Changes to a nanobody against a phage minor tail protein

A tyrosine projects from a helix of the target, a minor tail protein from an unclassified Caudoviricetes phage, between an arginine and a leucine-rich patch. All structures and outcomes here are computational predictions judged at the interface, not measurements.

Target, possibly one domain of the protein: MTITETPTYTVRAMADGMILSDLTGGDWESAKSAYAALERYYLNLPDASLATGVTLQLFTESTGYVEYEVTFA

Starting nanobody: QVQLQESGGGLVQTGGSLRLSCKASGRIFSILLSAWSRQAPGKQREFVASIDWESGSTYYSGSVKGRFTVSRDNAKETVYLQMNDLKPEDSAVYYCAAFIVNDDDDYFSVYMYWGRGTQVTVSS

In silico complex, binder last:
């Protein structure tokens, strides 16, 4: 079985069922970089309650498989 | 309100160069990451390049690696795309995008902003 397309990835932040930010169509390395930038921002907010309920995901677009996920408490 | 505005597009011959700019304006607390995407007629929008504003790390699609360079000027809140050795297949509308925290956002949330695009046409 031959895979005919290179996978692409989405990095997404959500809260309360709403998409807050979304970068689509990246390769693995660019998606990891975007995920890290968003994660670093939310982890380092001066008041941790400002991030409460935000879910950050990196997922494979073709399958919907979530490669990385964090929800901030 | 935050806005992104691309400039620098135009017509260039195969093998030529262009430099695109994307200026962010409005009430901006911080820019976390900027990206360039492009869309040719009849094709899906595709990722071109990105830059992490904190670290300066850059990422490129395989189709442009070695020919395009993304950079930023923090003081001007501007990101650039230097495009060298241009080919007809690079012809597209180029969009800049960014993850931005608004200066007056009550949630301190990061939002994705897109510019309106700039046309790049590479002739044979």
């Amino acid at each position: 079985m031959t895979i005919t397309e290179t996978p692409t990835y989405t990095v997404r932040a959500m809260a309360d069922g709403m998409i807050l930010s979304d970068l689509t169509g990246g390769d693995w390395e660019s998606a990891k970089s975007a995920y890290a930038a968003l994660e670093r921002y939310y982890l380092n907010l001066p008041d941790a309650s400002l991030a409460t309920g935000v879910t950050l995901q990196l997922f494979t677009e073709s399958t919907g498989y979530v490669e990385y996920e964090v929800t901030f408490a | 309100q935050v806005q992104l505005q691309e400039s620098g597009g135009g017509l260039v011959q195969t093998g030529g160069s262009l430099r695109l700019s994307c200026k962010a304006s409005g009430r901006i607390f911080s820019i976390l990451l900027s990206a360039w995407s492009r869309q040719a007629p009849g094709k899906q929008r595709e990722f071109v390049a990105s830059i992490d504003w904190e670290s300066g790390s850059t990422y490129y699609s395989g189709s442009v690696k070695g020919r395009f360079t993304v950079s930023r000027d923090n003081a001007k809140e501007t990101v650039y795309l230097q495009m060298n050795d241009l080919k007809p297949e690079d012809s597209a509308v180029y969009y800049c995008a960014a993850f931005i925290v608004n200066d007056d956002d009550d949630y301190f949330s990061v939002y994705m902003y897109w510019g309106r695009g700039t046309q790049v046409t590479v002739s044979s």

Numbering is sequential along each chain, not by an antibody scheme. At the start, the nanobody's CDR1 and CDR3 loops meet that tyrosine, target Y41, while CDR2 forms salt bridges with target R40. Every change is to the binder, and each step is compared with the running best, initially the starting design.

Step 1. Y111->N in CDR3 ranks worse. The tyrosine rests against target L20, whereas with asparagine no reliable binding pose emerges. A small polar amide is probably a poor substitute for a ring beside a leucine. Y111 stays.

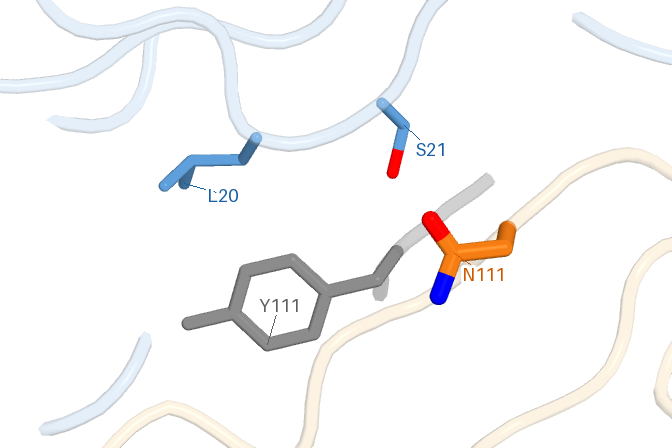
Y111->N beside target L20 and S21, with the old side chain gray, the new one orange and target residues blue. Only one of the repeated predictions is pictured each time, with dashes for its possible hydrogen bonds; the text goes by what most predictions agree on, which may be fewer bonds.

Step 2. Y107->R and M112->E, both in CDR3, are predicted to boost binding greatly. Y107 only grazes target L50, but arginine forms a salt bridge with target D16, lies against L20 and hydrogen-bonds to the backbone of L50 and T52. E112 keeps the methionine's contact with target L23 while leaving S21 and D22. The pose also shifts, so credit cannot be divided. This becomes the running best.

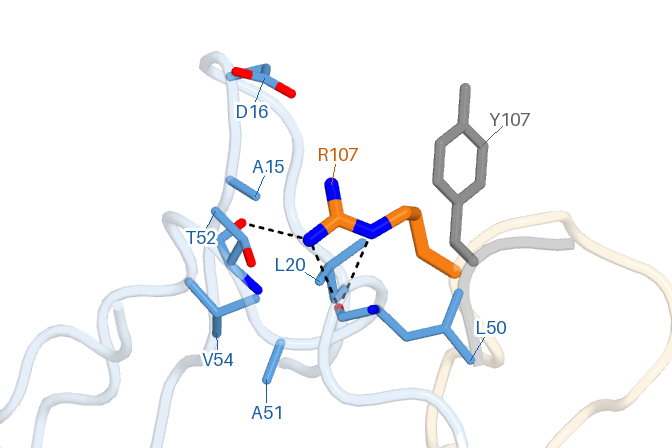
Y107->R near target D16, L20, L50 and T52.

Step 3. L33->R in CDR1 is strongly disfavored by the calculation. The leucine sits against target S33 and A37, and the arginine variant has no dependable pose. These small helix residues likely offer a long, charged side chain little compensation for burial. L33 is retained.

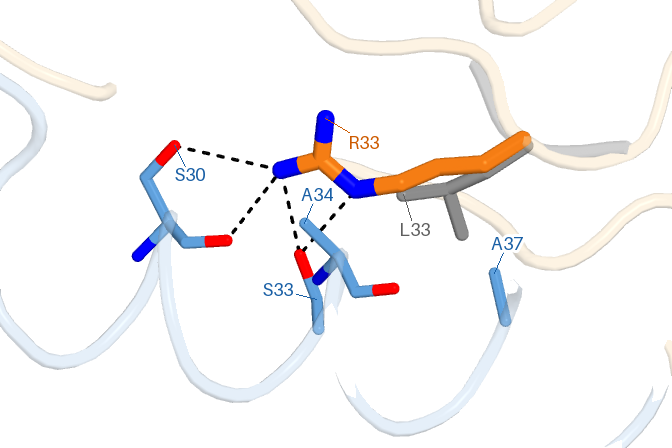
L33->R by target S30, S33, A34 and A37.

Step 4. With F99->G, R107->W and E112->K in CDR3, predicted affinity is far lower. Position 99 loses target L23 and A34, position 107 loses its salt bridge and other contacts, and position 112 leaves L23. The binder adopts a different pose, in which none of the new residues holds a consistent contact. The changes cannot be blamed separately, and all are dropped.

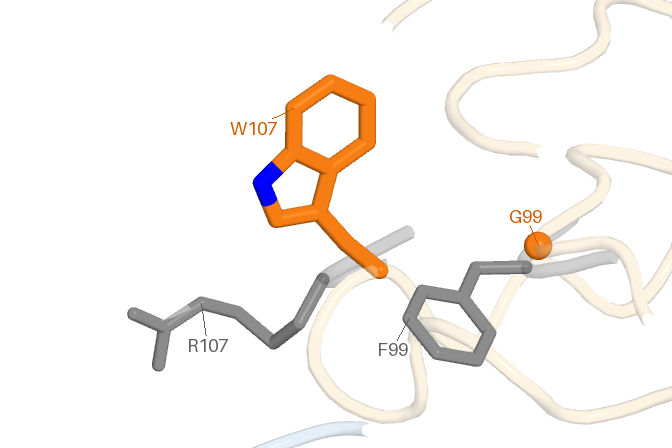
R107->W and F99->G, with the old binder laid onto the new pose and no target residue close enough to draw.

Step 5. L33->W in CDR1 with V110->L in CDR3 is predicted to destabilize the complex. Tryptophan adds target L23 and A34 and a hydrogen bond to S33. L110 still touches target L38 and Y41, but trades backbone hydrogen bonds with L20 and S21 for one with Y41. The pose shifts and binder R107 loses its salt bridge, so the added bulk may cost more than it gains. Neither change is kept.

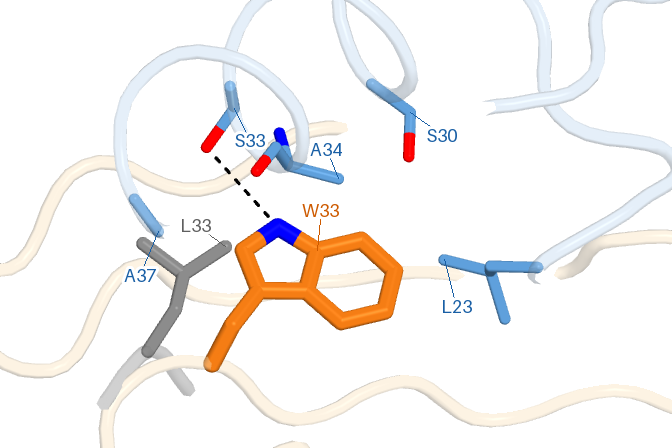
L33->W against target L23, S33, A34 and A37.

Step 6. The calculation disfavors D52->L in CDR2 combined with F108->L and E112->F in CDR3. Position 52 moves from target R40 to A37, giving up an acid beside the arginine. L108 adds target L20 and Y42 to its L50 contact, and F112 stays on L23. Binder R107 also loses its salt bridge. The extra hydrophobic contact apparently fails to repay the polar losses, and the running best stands.

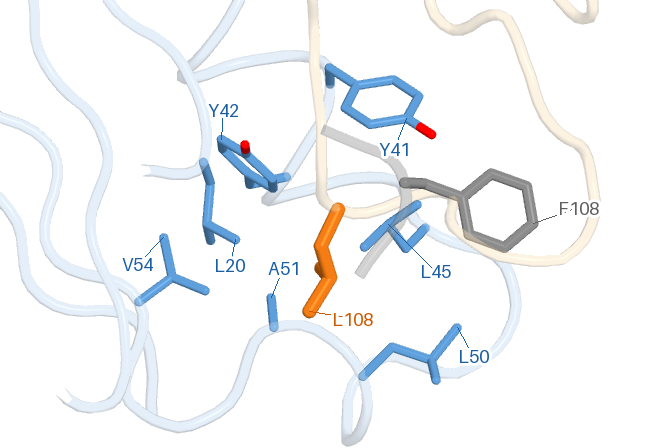
F108->L among target L20, Y41, Y42 and L50.

Step 7. L32->M in CDR1 ranks far worse. Methionine keeps the leucine's contact with target Y41 and adds A37 and L38, while neighboring binder L33 loses target S33. These contacts do not explain so large a drop, though a flexible, unbranched chain may fit here less well. The change is discarded.

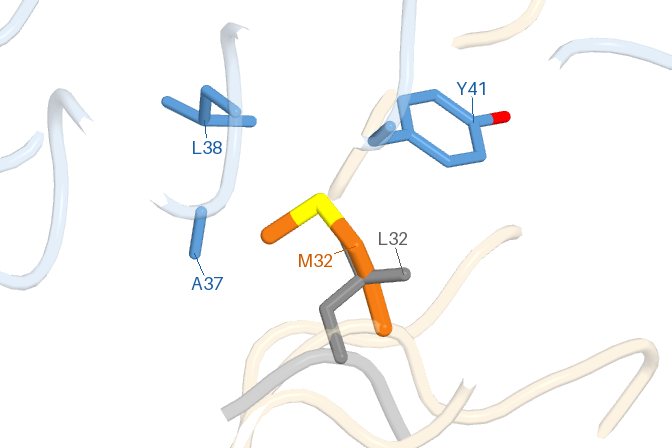
L32->M beside target A37, L38 and Y41.

Step 8. F108->Y and V110->W in CDR3 are predicted to diminish binding. Y108 keeps target L50 and adds L20. W110 spreads over target S21, D22, L23, L38 and Y42, but leaves Y41 and loses the valine's backbone-to-backbone hydrogen bond with L20. Binder S109 also lets go of that leucine. Larger rings may pry the loop off the target strand, and neither is adopted.

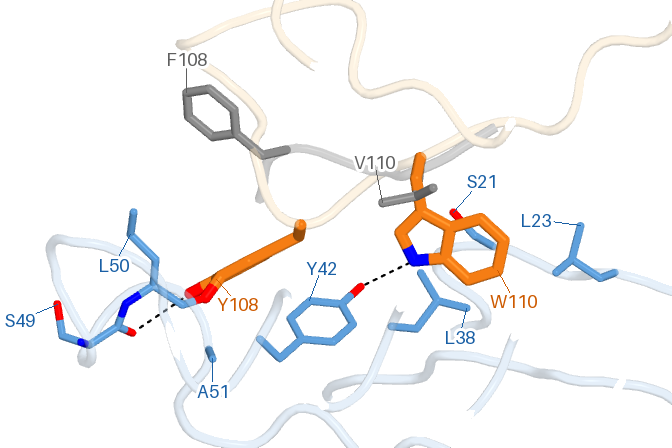
V110->W and F108->Y near target S21, L23, L38, Y42 and L50.

Step 9. Predicted affinity is lower with V101->A in CDR3. Both side chains touch target Y41, and binder F108 now leans on it too. Alanine presumably covers less of the aromatic ring than branched valine does. V101 remains.

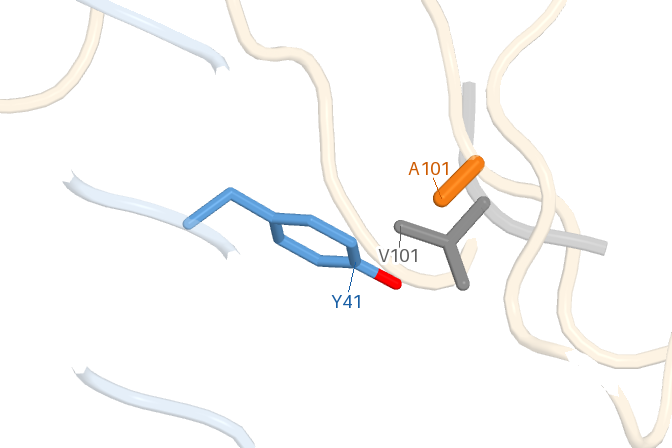
V101->A next to target Y41.

Step 10. L32->I in CDR1, with D105->S and S109->R in CDR3, is strongly favored by the calculation. Isoleucine holds target Y41 and adds A37. Position 105 has no lasting contact in either form, and R109 stays against target L20 without the serine's hydrogen bond. Binder Q44 gains target T6, while binder R107 gives up target D16 for a backbone hydrogen bond to Y41, so that salt bridge appears dispensable. No change is isolated, and all three enter the running best.

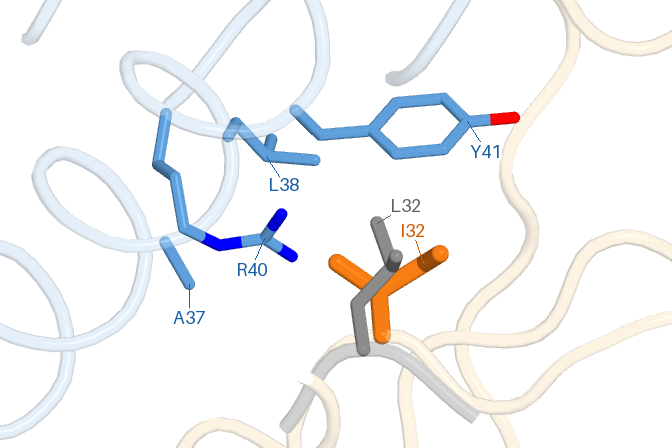
L32->I beside target A37, L38, R40 and Y41.

Step 11. E54->R and Y59->S in CDR2, plus R107->S in CDR3, are predicted to destabilize the complex severely. Position 54 loses its salt bridge with target R40, which plausibly repels the new arginine. S59 touches target S30 in place of E29, K32 and S33, and S107 falls away from Y41 and L45. Binder V110 also loses its backbone bond with target L20. The set is not carried forward.

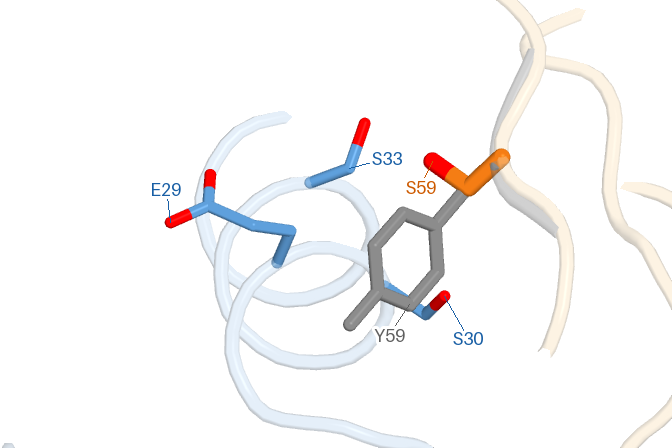
Y59->S near target E29, S30 and S33, with the old binder laid onto the new pose.

Step 12. S55->I in CDR2 leaves predicted affinity about the same. Serine only brushes target R40, while isoleucine settles against it. Nonpolar contact at this spot seems to be worth little, and the running best keeps S55.

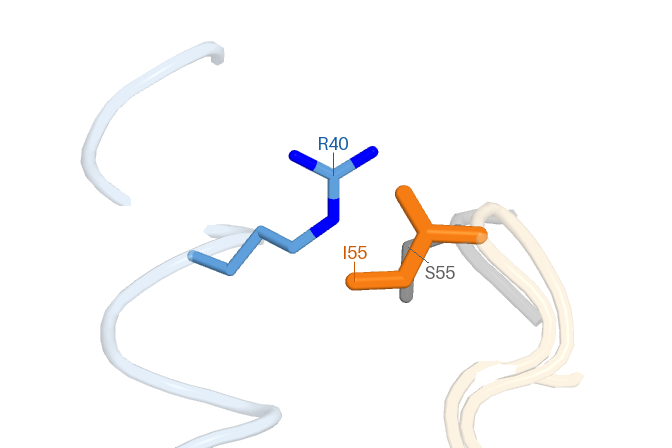
S55->I beside target R40.

Step 13. F99->L in CDR3 is predicted to stabilize the complex. Leucine preserves the contacts with target L23 and A34 and also reaches L38. Binder L33 gains target A34, although binder Y59 loses its hydrogen bond to target K32. A branched aliphatic chain probably fits this hydrophobic patch better than a flat ring. L99 joins the running best.

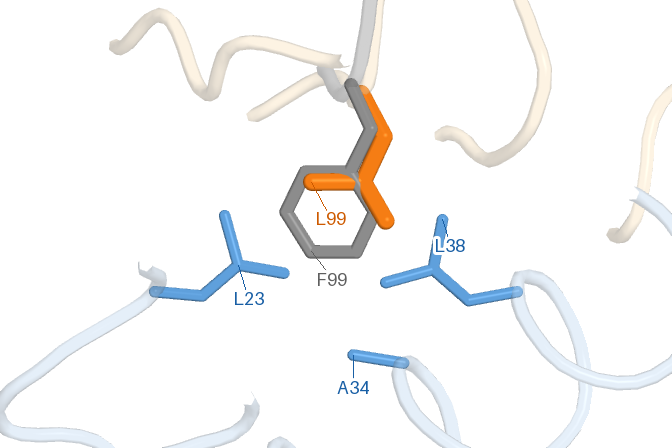
F99->L among target L23, A34 and L38.

Step 14. Together, R109->I and V110->L in CDR3 rank worse. I109 stays on target L20 but lacks the arginine's hydrogen bond to the I19 backbone. L110 keeps target L38 and Y41, with its backbone bond moving from L20 to S21. Binder I32 and L99 also lose some helix contacts, suggesting a looser fit beyond the changed positions. Both changes are set aside.

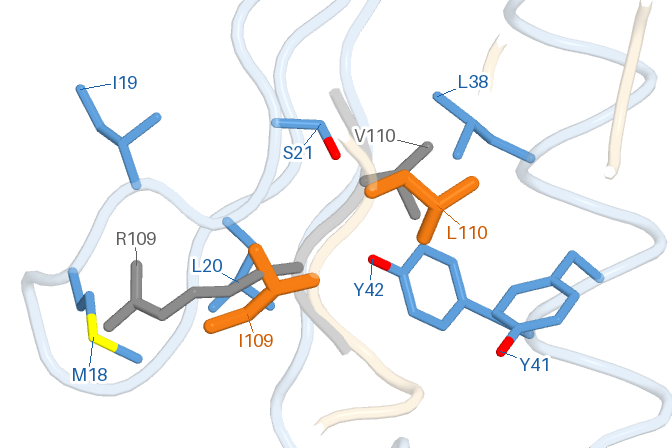
V110->L and R109->I near target I19, L20, S21, L38 and Y41.

Step 15. L99->T, F108->Q and V110->L in CDR3 rank about level with the running best. Threonine retains only target L23. Glutamine covers less of the hydrophobic patch than phenylalanine, but keeps target L20 and L50 and adds a hydrogen bond to the L50 backbone. This time L110 preserves the backbone bond with target L20. These hydrogen bonds may offset the thinner packing, and the running best is unchanged.

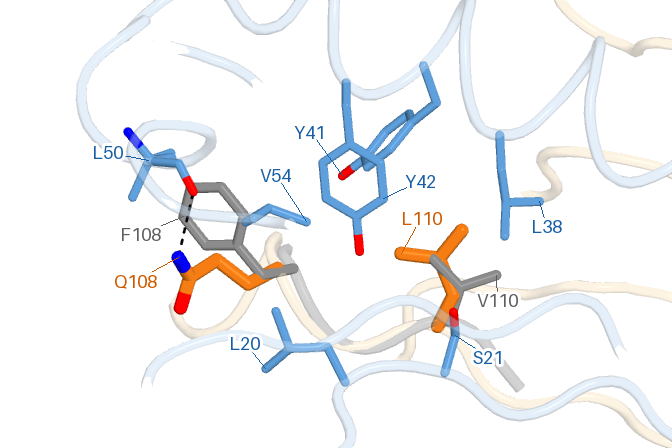
F108->Q and V110->L near target L20, L38, Y41, Y42 and L50.

Step 16. Predicted binding is sharply diminished by S55->Y in CDR2 with L99->I and R107->G in CDR3. Tyrosine gains a firmer contact with target R40 and a hydrogen bond to N44. However, I99 misses target L38, and G107 keeps its backbone bond to Y41 but loses L45. Binder E54, F108 and V110 also shed helix contacts. Glycine may loosen the loop, though it is not tested alone. None is kept.

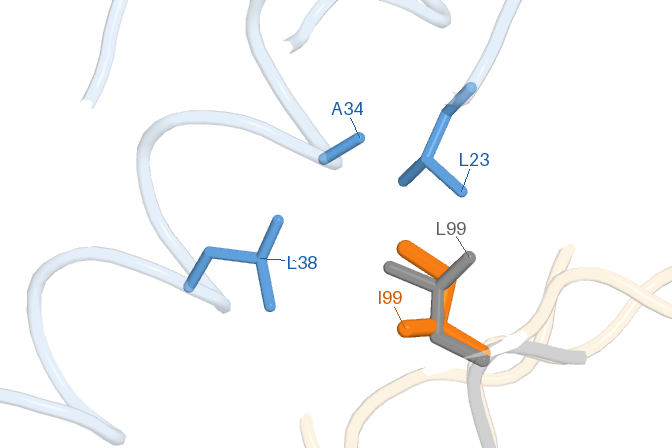
L99->I by target L23, A34 and L38.

Step 17. E54->K in CDR2, with R109->V and E112->V in CDR3, ranks far worse. Lysine loses touch with target R40, again consistent with charge repulsion. V109 stays on target L20 without the hydrogen bond to I19, and V112 adds S21 and D22 to its L23 contact. The pose shifts, breaking hydrogen bonds from binder Q44 and F47 to target T6 and D27. The running best holds.

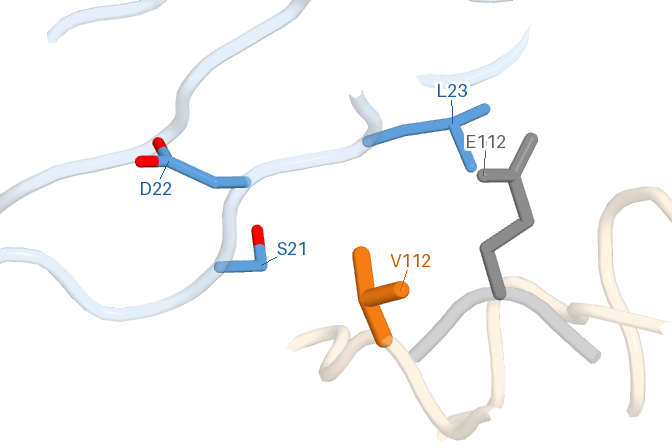
E112->V beside target S21, D22 and L23.

Step 18. The calculation strongly disfavors S50->Y in CDR2. Serine hydrogen-bonds to target S33, whereas tyrosine presses against S30 and S33 without that bond. The pose shifts, costing contacts with target T6, D27 and A37. There is probably too little room for a ring against this helix, and S50 stays.

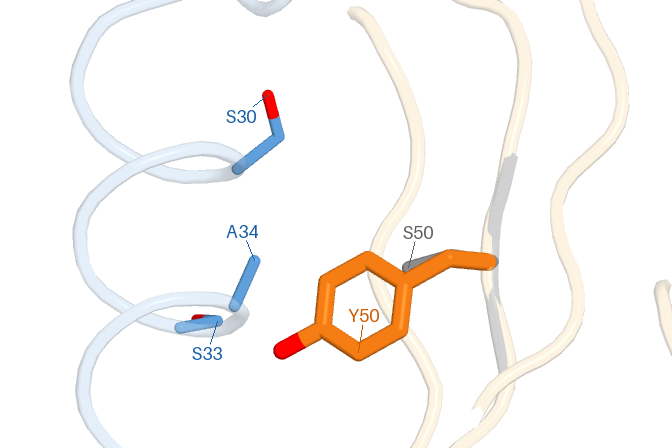
S50->Y near target S30, S33 and A34, with the old binder laid onto the new pose.

The best design overall comes from step 13 and carries L32->I, F99->L, D105->S, Y107->R, S109->R and M112->E. It ranks far better than the start, and its interface is predicted with confidence.

Final nanobody: QVQLQESGGGLVQTGGSLRLSCKASGRIFSIILSAWSRQAPGKQREFVASIDWESGSTYYSGSVKGRFTVSRDNAKETVYLQMNDLKPEDSAVYYCAALIVNDDSDRFRVYEYWGRGTQVTVSS

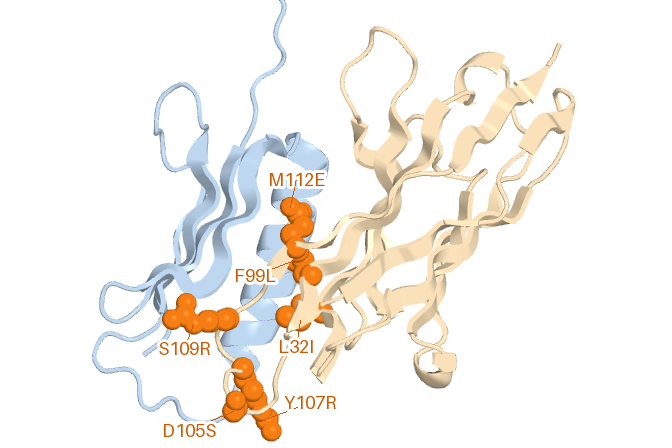
The final complex, with the target pale blue, the binder pale orange and side chains that differ from the start as orange spheres.

Against this target, the predictions favor moderately sized, branched hydrophobic residues along the helix: binder I32, V101 and V110 around target Y41, and binder L33 and L99 over target A34 and its neighbors. They also favor CDR3 lying along the target strand, with binder R109 and V110 hydrogen-bonded to the backbone of target I19 and L20. Binder F108 covers the patch around target L50, though glutamine is tolerated there in one combination. Binder R107 and E112, adopted only as a pair, touch target L45 and L23.

On the polar side, the predictions favor acids at binder 52 and 54 facing target R40, and a small serine at binder 50 bonded to target S33. Binder framework residues Q44 and F47 add hydrogen bonds to target T6 and D27. Single changes argue against methionine at binder 32, arginine at 33, tyrosine at 50, alanine at 101 and asparagine at 111. Combined changes suggest also avoiding positive charge at 54 and tryptophan at 33 or 110. Extra contacts from a bulkier side chain are not favored when they disturb the surrounding fit.